Engineer: The target is a RapZ C-terminal domain-containing protein from a Chloroflexota bacterium: MLLVVADIDRTAPRCAVSSFGYKHGPNSDADWVVDVRFLDNPFWVPELRPLTGLEEPVREFVMRQAAAGDFIQRLASLLGWTLQRGRDRGHNGLRVAVGCTGGRHRSVVMAEALAQQLRQQGIEVDLRHRDVERPDPR

The starting binder is a nanobody: QVQLQESGGGLVQAGGSLRLSCAASGYVSSIDAIGWYRQAPGKEREFVAAIYRSGNTYYADSVKGRFTISRDNAKNTVYLQMNSLKPEDTAVYYCAAGYEGGTEWPYWGQGTQVTVSS

Where does it sit?

Analyst: On target Trp44 and its surroundings. CDR1 and CDR3 meet that ring, CDR2 reaches target Asp40 and Phe61, and CDR3 glutamates pair with target Arg49 and Arg106. Numbering is sequential along each chain. All structures and binding outcomes here are predictions, with nothing measured experimentally. Each mutant is compared with the reference, the best design so far, and its edits are kept only if it takes that place.

Engineer: What do Gly98→Tyr and Thr103→Ser do in CDR3?

Analyst: The mutant is predicted to bind better and becomes the reference. Tyr98 rests against target Trp44, which glycine only grazed, while position 103 stays peripheral. Binder Glu104 switches its salt bridge from target Arg49 to Lys23. The added ring contact may help, but neither edit is tested alone.

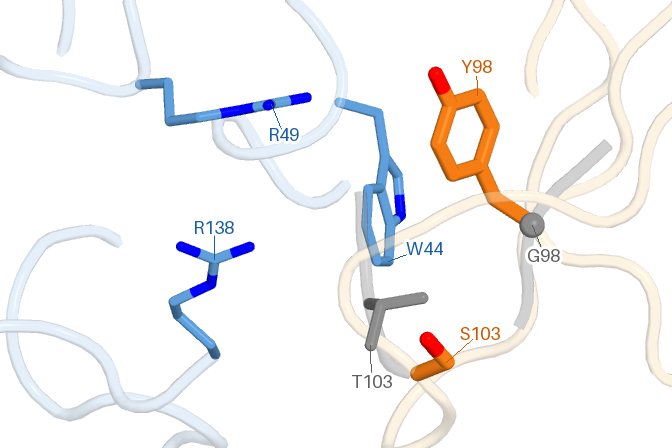
Gly98→Tyr and Thr103→Ser near target Trp44, Arg49 and Arg138, with old side chains gray, new ones orange and target residues blue. In every panel, a dashed line is a polar contact in that particular model; the text goes by what most predictions agree on, which may be fewer bonds.

Engineer: And Tyr98→Asp?

Analyst: That is expected to reduce affinity. Aspartate keeps contact with target Trp44 and adds a hydrogen bond, but binder Glu104 loses target Lys23 and Phe43. Placing a charge against the ring may cost more than the bond returns.

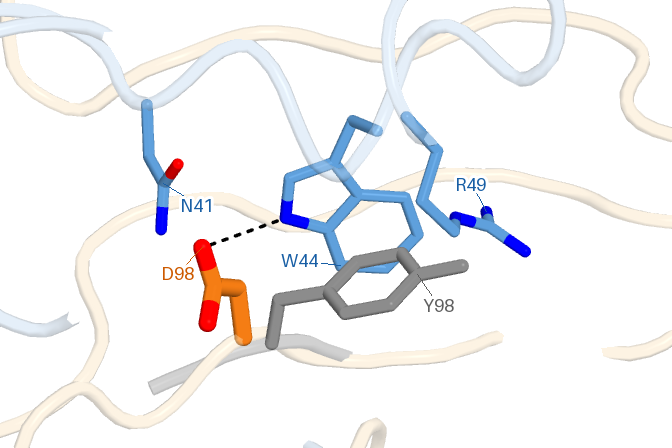
Tyr98→Asp with target Asn41, Trp44 and Arg49.

Engineer: What about Tyr52→Asn, Ser54→Asn and Asn56→His in CDR2, plus Tyr98→Ile?

Analyst: The modelled interface deteriorates sharply, leaving no reliable placement. All three original CDR2 residues engaged target Asp40, and Tyr52 also covered Trp44 and Phe61. Losing that ring is a plausible cause, among several.

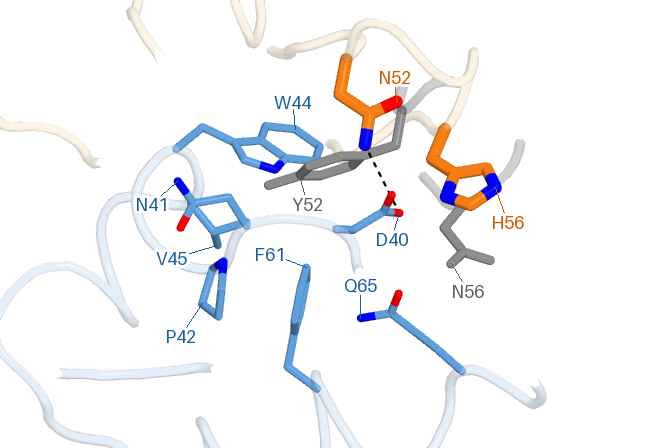
Tyr52→Asn and Asn56→His with target Asp40, Trp44 and Phe61.

Engineer: Suppose the only edit is Tyr52→Phe.

Analyst: This is a better predicted binder, and the new reference. Phe52 gives up target Asn41, including the backbone hydrogen bond, but still lies against Asp40, Trp44 and Phe61. Binder Tyr58 gains target Leu48. This partly aromatic patch seems to need the ring more than the hydroxyl.

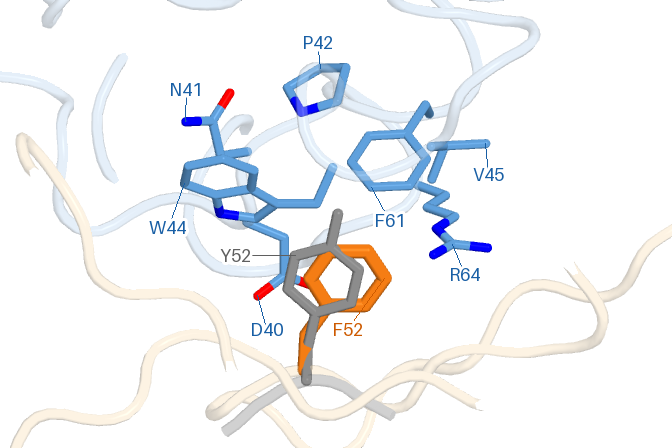
Tyr52→Phe with target Asp40, Asn41, Trp44 and Phe61.

Engineer: How does Phe52→Asn with Tyr98→Leu fare?

Analyst: It is predicted to bind far worse, and its position on the target becomes uncertain. Both edits remove rings from target Trp44. A small polar asparagine probably cannot replace Phe52, though Leu98 may contribute.

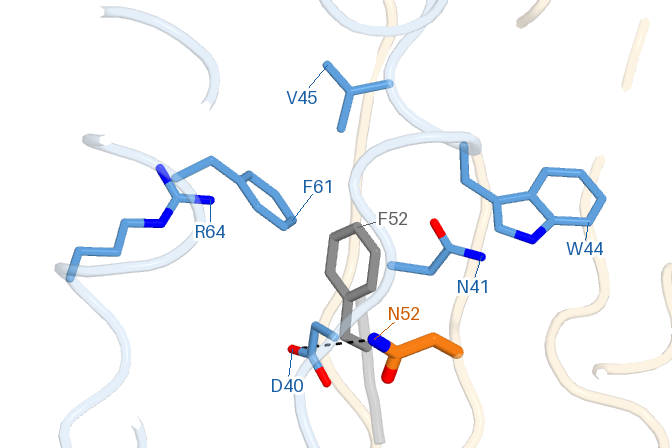
Phe52→Asn with target Asp40, Trp44 and Phe61.

Engineer: Take Asp32→Thr, Tyr58→His, Gly101→Arg and Gly102→His together.

Analyst: They are expected to reduce affinity greatly. Position 32, in CDR1, loses its hydrogen bond to target Trp44. His58, in CDR2, keeps target Val45 and Glu47 but misses Leu48 and Phe61, which tyrosine reached. Neither new CDR3 side chain finds a lasting partner.

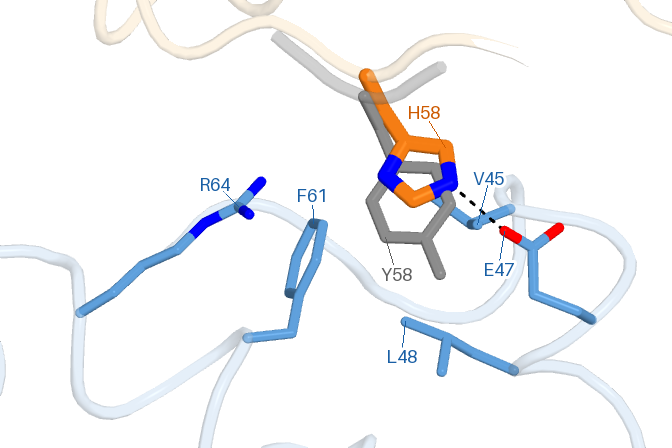
Tyr58→His with target Val45, Glu47, Leu48 and Phe61.

Engineer: What of Ala33→Val in CDR1?

Analyst: It is predicted to be strongly deleterious. Valine presses more closely on target Trp44, but binder Asp32 loses its hydrogen bond there, and target Leu48 and Phe43 lose contacts too. With binder Tyr98 also against Trp44, crowding is a possible reason.

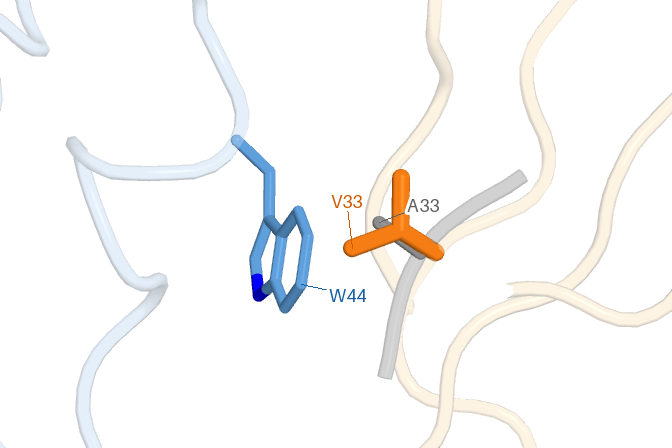
Ala33→Val beside target Trp44.

Engineer: And Asp32→Gln, Ser54→Thr, Thr57→Ser and Tyr99→Val?

Analyst: They make a much poorer predicted binder. Thr54 preserves the hydrogen bond to target Asp40, but position 32 loses its bond to Trp44, and position 57 its backbone bond to Arg64. Val99 makes no stable contact, and binder Tyr58 leaves target Glu47 and Leu48.

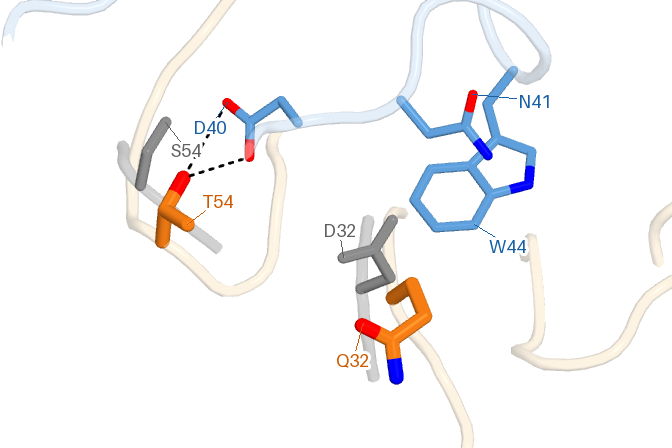
Ser54→Thr and Asp32→Gln with target Asp40, Asn41 and Trp44.

Engineer: What does Tyr99→Phe do alone?

Analyst: It is predicted to be neutral, so Tyr99 stays. Either ring only skims target Trp44, suggesting that the hydroxyl contributes little.

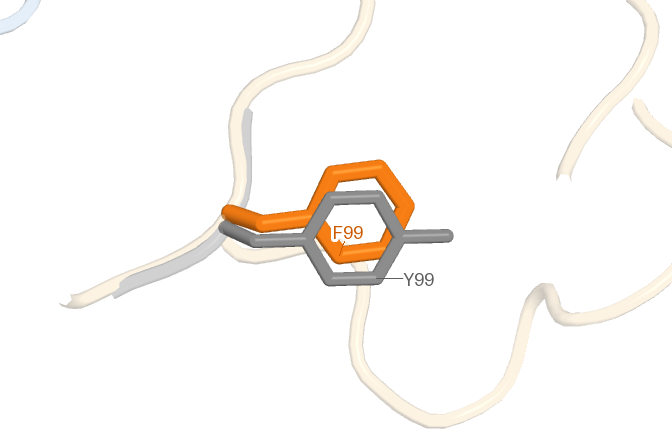
Tyr99→Phe, with no target residue near enough to be drawn.

Engineer: How about Ala33→Val, Asn56→Gly, Tyr98→Gly and Gly102→Ala?

Analyst: The modelled interface improves, and all these edits enter the reference. Val33 and Ala102 close on target Trp44 as position 98 withdraws. Binder Phe52 gains target Val45, and binder Ser103 makes a backbone hydrogen bond to target Arg49. The losses include hydrogen bonds from position 56 to target Asp40 and from binder Asp32 to Trp44.

Engineer: Why would valine fare differently here?

Analyst: Removing Tyr98 may make room for it, although the accompanying edits prevent a firm attribution.

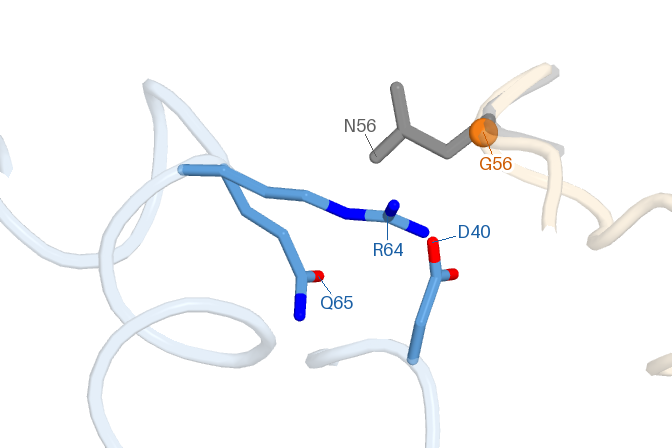
Asn56→Gly with target Asp40, Arg64 and Gln65.

Engineer: Consider Tyr58→Phe, Gly98→Tyr, Tyr99→Phe and Glu100→Ser.

Analyst: This mutant is predicted to bind much worse, with no trustworthy arrangement of the complex. It removes the Tyr58 hydroxyl, the likely partner of target Glu47, and the charge that pairs with target Arg106. It also combines Tyr98 with Val33 again. Any of these could matter.

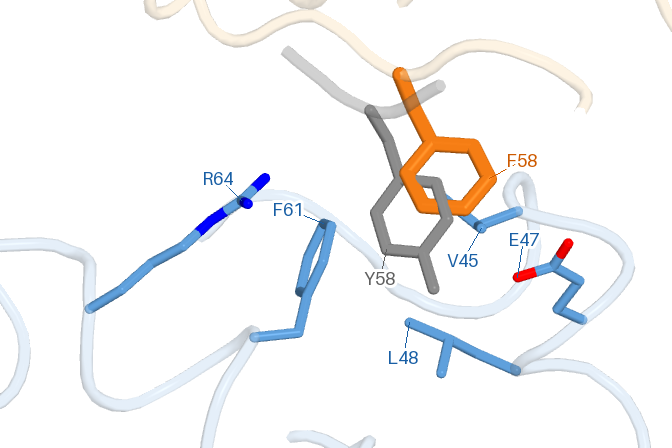
Tyr58→Phe with target Val45, Glu47, Leu48 and Phe61.

Engineer: What happens with Val33→Ala, Phe52→Tyr, Tyr99→Phe and Pro106→Ser?

Analyst: They are expected to reduce affinity. Hydrogen bonds to target Asn41 and Trp44 return, but position 52 loses target Val45, binder Ala102 leaves Trp44, and binder Ser106 has no stable partner. Snug nonpolar contact seems worth more here than those bonds.

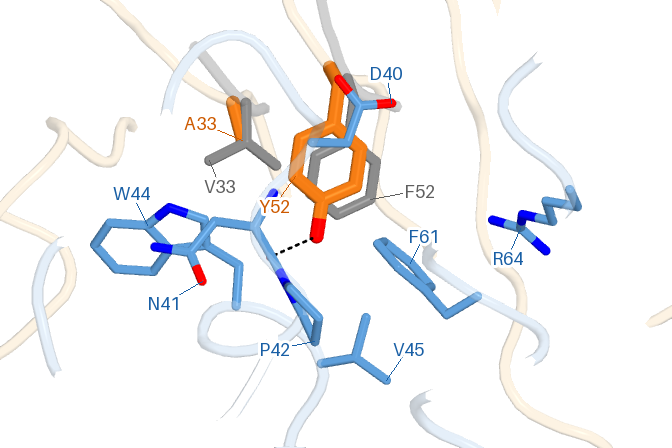
Phe52→Tyr and Val33→Ala with target Asn41, Trp44 and Val45.

Engineer: And Glu100→Asn in CDR3?

Analyst: That edit is predicted to be deleterious. Glutamate lies along target Arg37, hydrogen-bonds to Thr101 and forms a salt bridge with Arg106. The shorter, neutral asparagine merely brushes Thr101, so this basic patch probably wants both reach and negative charge.

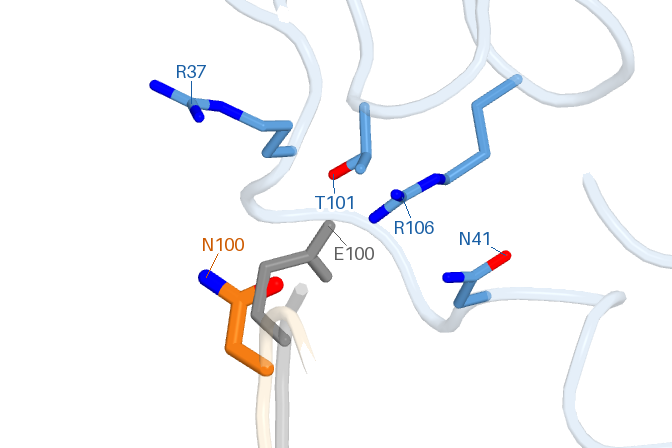
Glu100→Asn with target Arg37, Thr101 and Arg106.

Engineer: What about Gly98→Asn with Tyr99→Gln?

Analyst: The modelled interface deteriorates badly. Asn98 adds contact with target Trp44, Gln99 stays marginal, and binder Tyr58 no longer rests against target Glu47. These small shifts do not explain so large a drop.

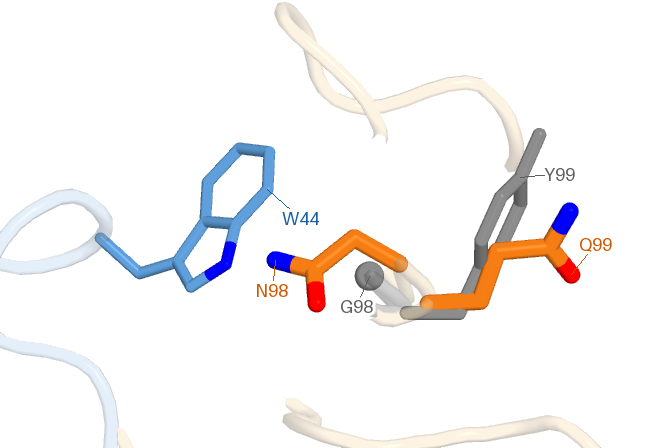
Gly98→Asn and Tyr99→Gln beside target Trp44.

Engineer: How do Val33→Tyr and Tyr99→Val compare?

Analyst: They give a poorer predicted binder. Tyr33 keeps contact with target Trp44 and adds a hydrogen bond to its backbone, while Val99 remains at the fringe. But binder Ala102 and Ser103 lose target Trp44 and Arg49 respectively. Perhaps the larger ring displaces CDR3.

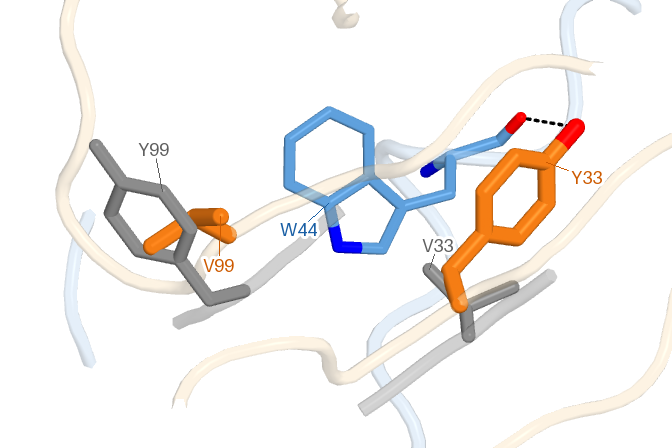
Val33→Tyr and Tyr99→Val beside target Trp44.

Engineer: Take Val33→Asp, Tyr58→Arg, Ser103→Leu and Pro106→Leu.

Analyst: A steep fall in affinity is expected, and no dependable binding mode emerges. Charges replace the valine against target Trp44 and the ring against Val45, Leu48 and Phe61. That probably suits these nonpolar surfaces poorly, though the CDR3 edits may share responsibility.

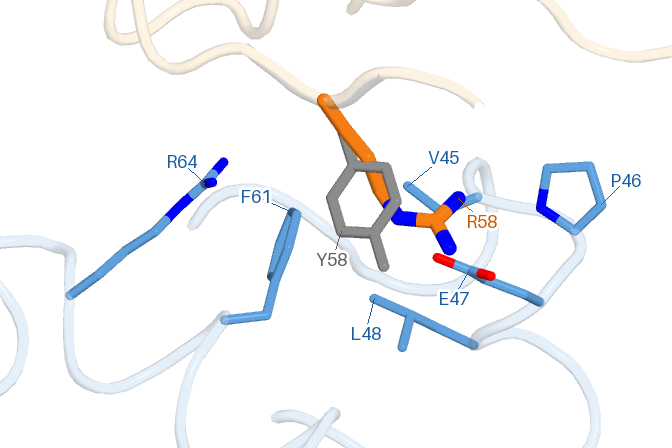
Tyr58→Arg, overlaid on the reference's pose, with target Val45, Glu47, Leu48 and Phe61.

Engineer: And Phe52→Leu with Ser103→Glu?

Analyst: The pair is predicted to bind far worse. Leucine keeps target Asp40 but loses Trp44, Val45 and Phe61, and binder Tyr58 loosens too. Glu103 retains the backbone bond to target Arg49 and adds a salt bridge to Lys23, apparently without compensating. Hydrophobicity alone seems insufficient at 52.

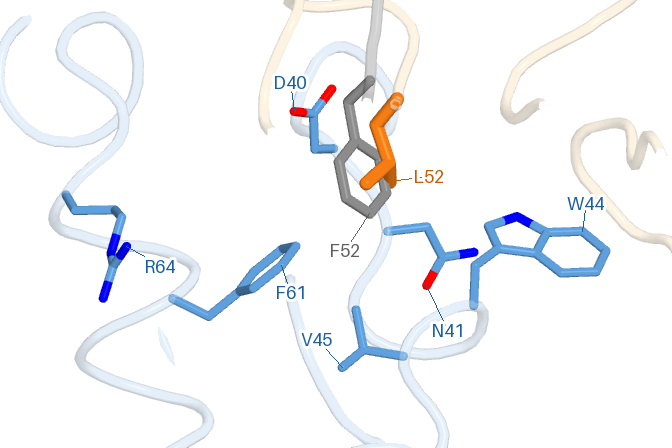
Phe52→Leu with target Asp40, Trp44, Val45 and Phe61.

Engineer: What do Ala102→Trp and Trp105→Leu do in CDR3?

Analyst: They are predicted to be deleterious. Trp102 only grazes target Phe43 and Trp44, whereas alanine sat snugly against Trp44. Leu105 keeps its Trp44 contact with a smaller surface. Either edit could spoil the fit.

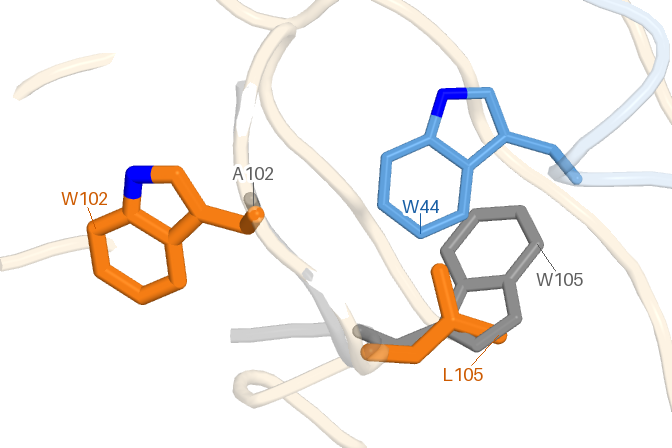
Ala102→Trp and Trp105→Leu beside target Trp44.

Engineer: Which design comes out best overall?

Analyst: The one carrying Ala33→Val, Tyr52→Phe, Asn56→Gly, Gly102→Ala and Thr103→Ser, with position 98 back at glycine. It is predicted to bind far better than the start, with a confidently modelled interface: QVQLQESGGGLVQAGGSLRLSCAASGYVSSIDVIGWYRQAPGKEREFVAAIFRSGGTYYADSVKGRFTISRDNAKNTVYLQMNSLKPEDTAVYYCAAGYEGASEWPYWGQGTQVTVSS

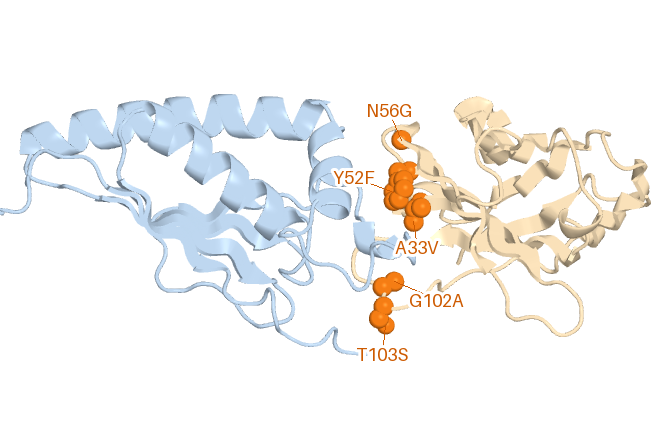
The final complex, with the target pale blue, the binder pale orange and side chains that differ from the start as orange spheres.

Engineer: So what does this target want from a binder?

Analyst: The predictions favor a close nonpolar fit around target Trp44, supplied by binder Val33, Phe52, Ala102 and Trp105, with glycine at 98 when valine occupies 33. Phenylalanine at 52 and a long acidic side chain at 100, facing target Arg106, have the clearest support, from single edits. Binder Tyr58 appears suited to covering target Val45, Leu48 and Phe61 while hydrogen-bonding to Glu47, though it only changes alongside other edits. Binder Ser54, Thr57 and Ser103 add hydrogen bonds to target Asp40, Arg64 and Arg49, respectively.

The predictions argue against losing the ring at 52, neutralizing 100, placing charge at 33 or 98, and crowding Trp44. An extra hydrogen bond or salt bridge does not appear to repay disturbed packing at this site.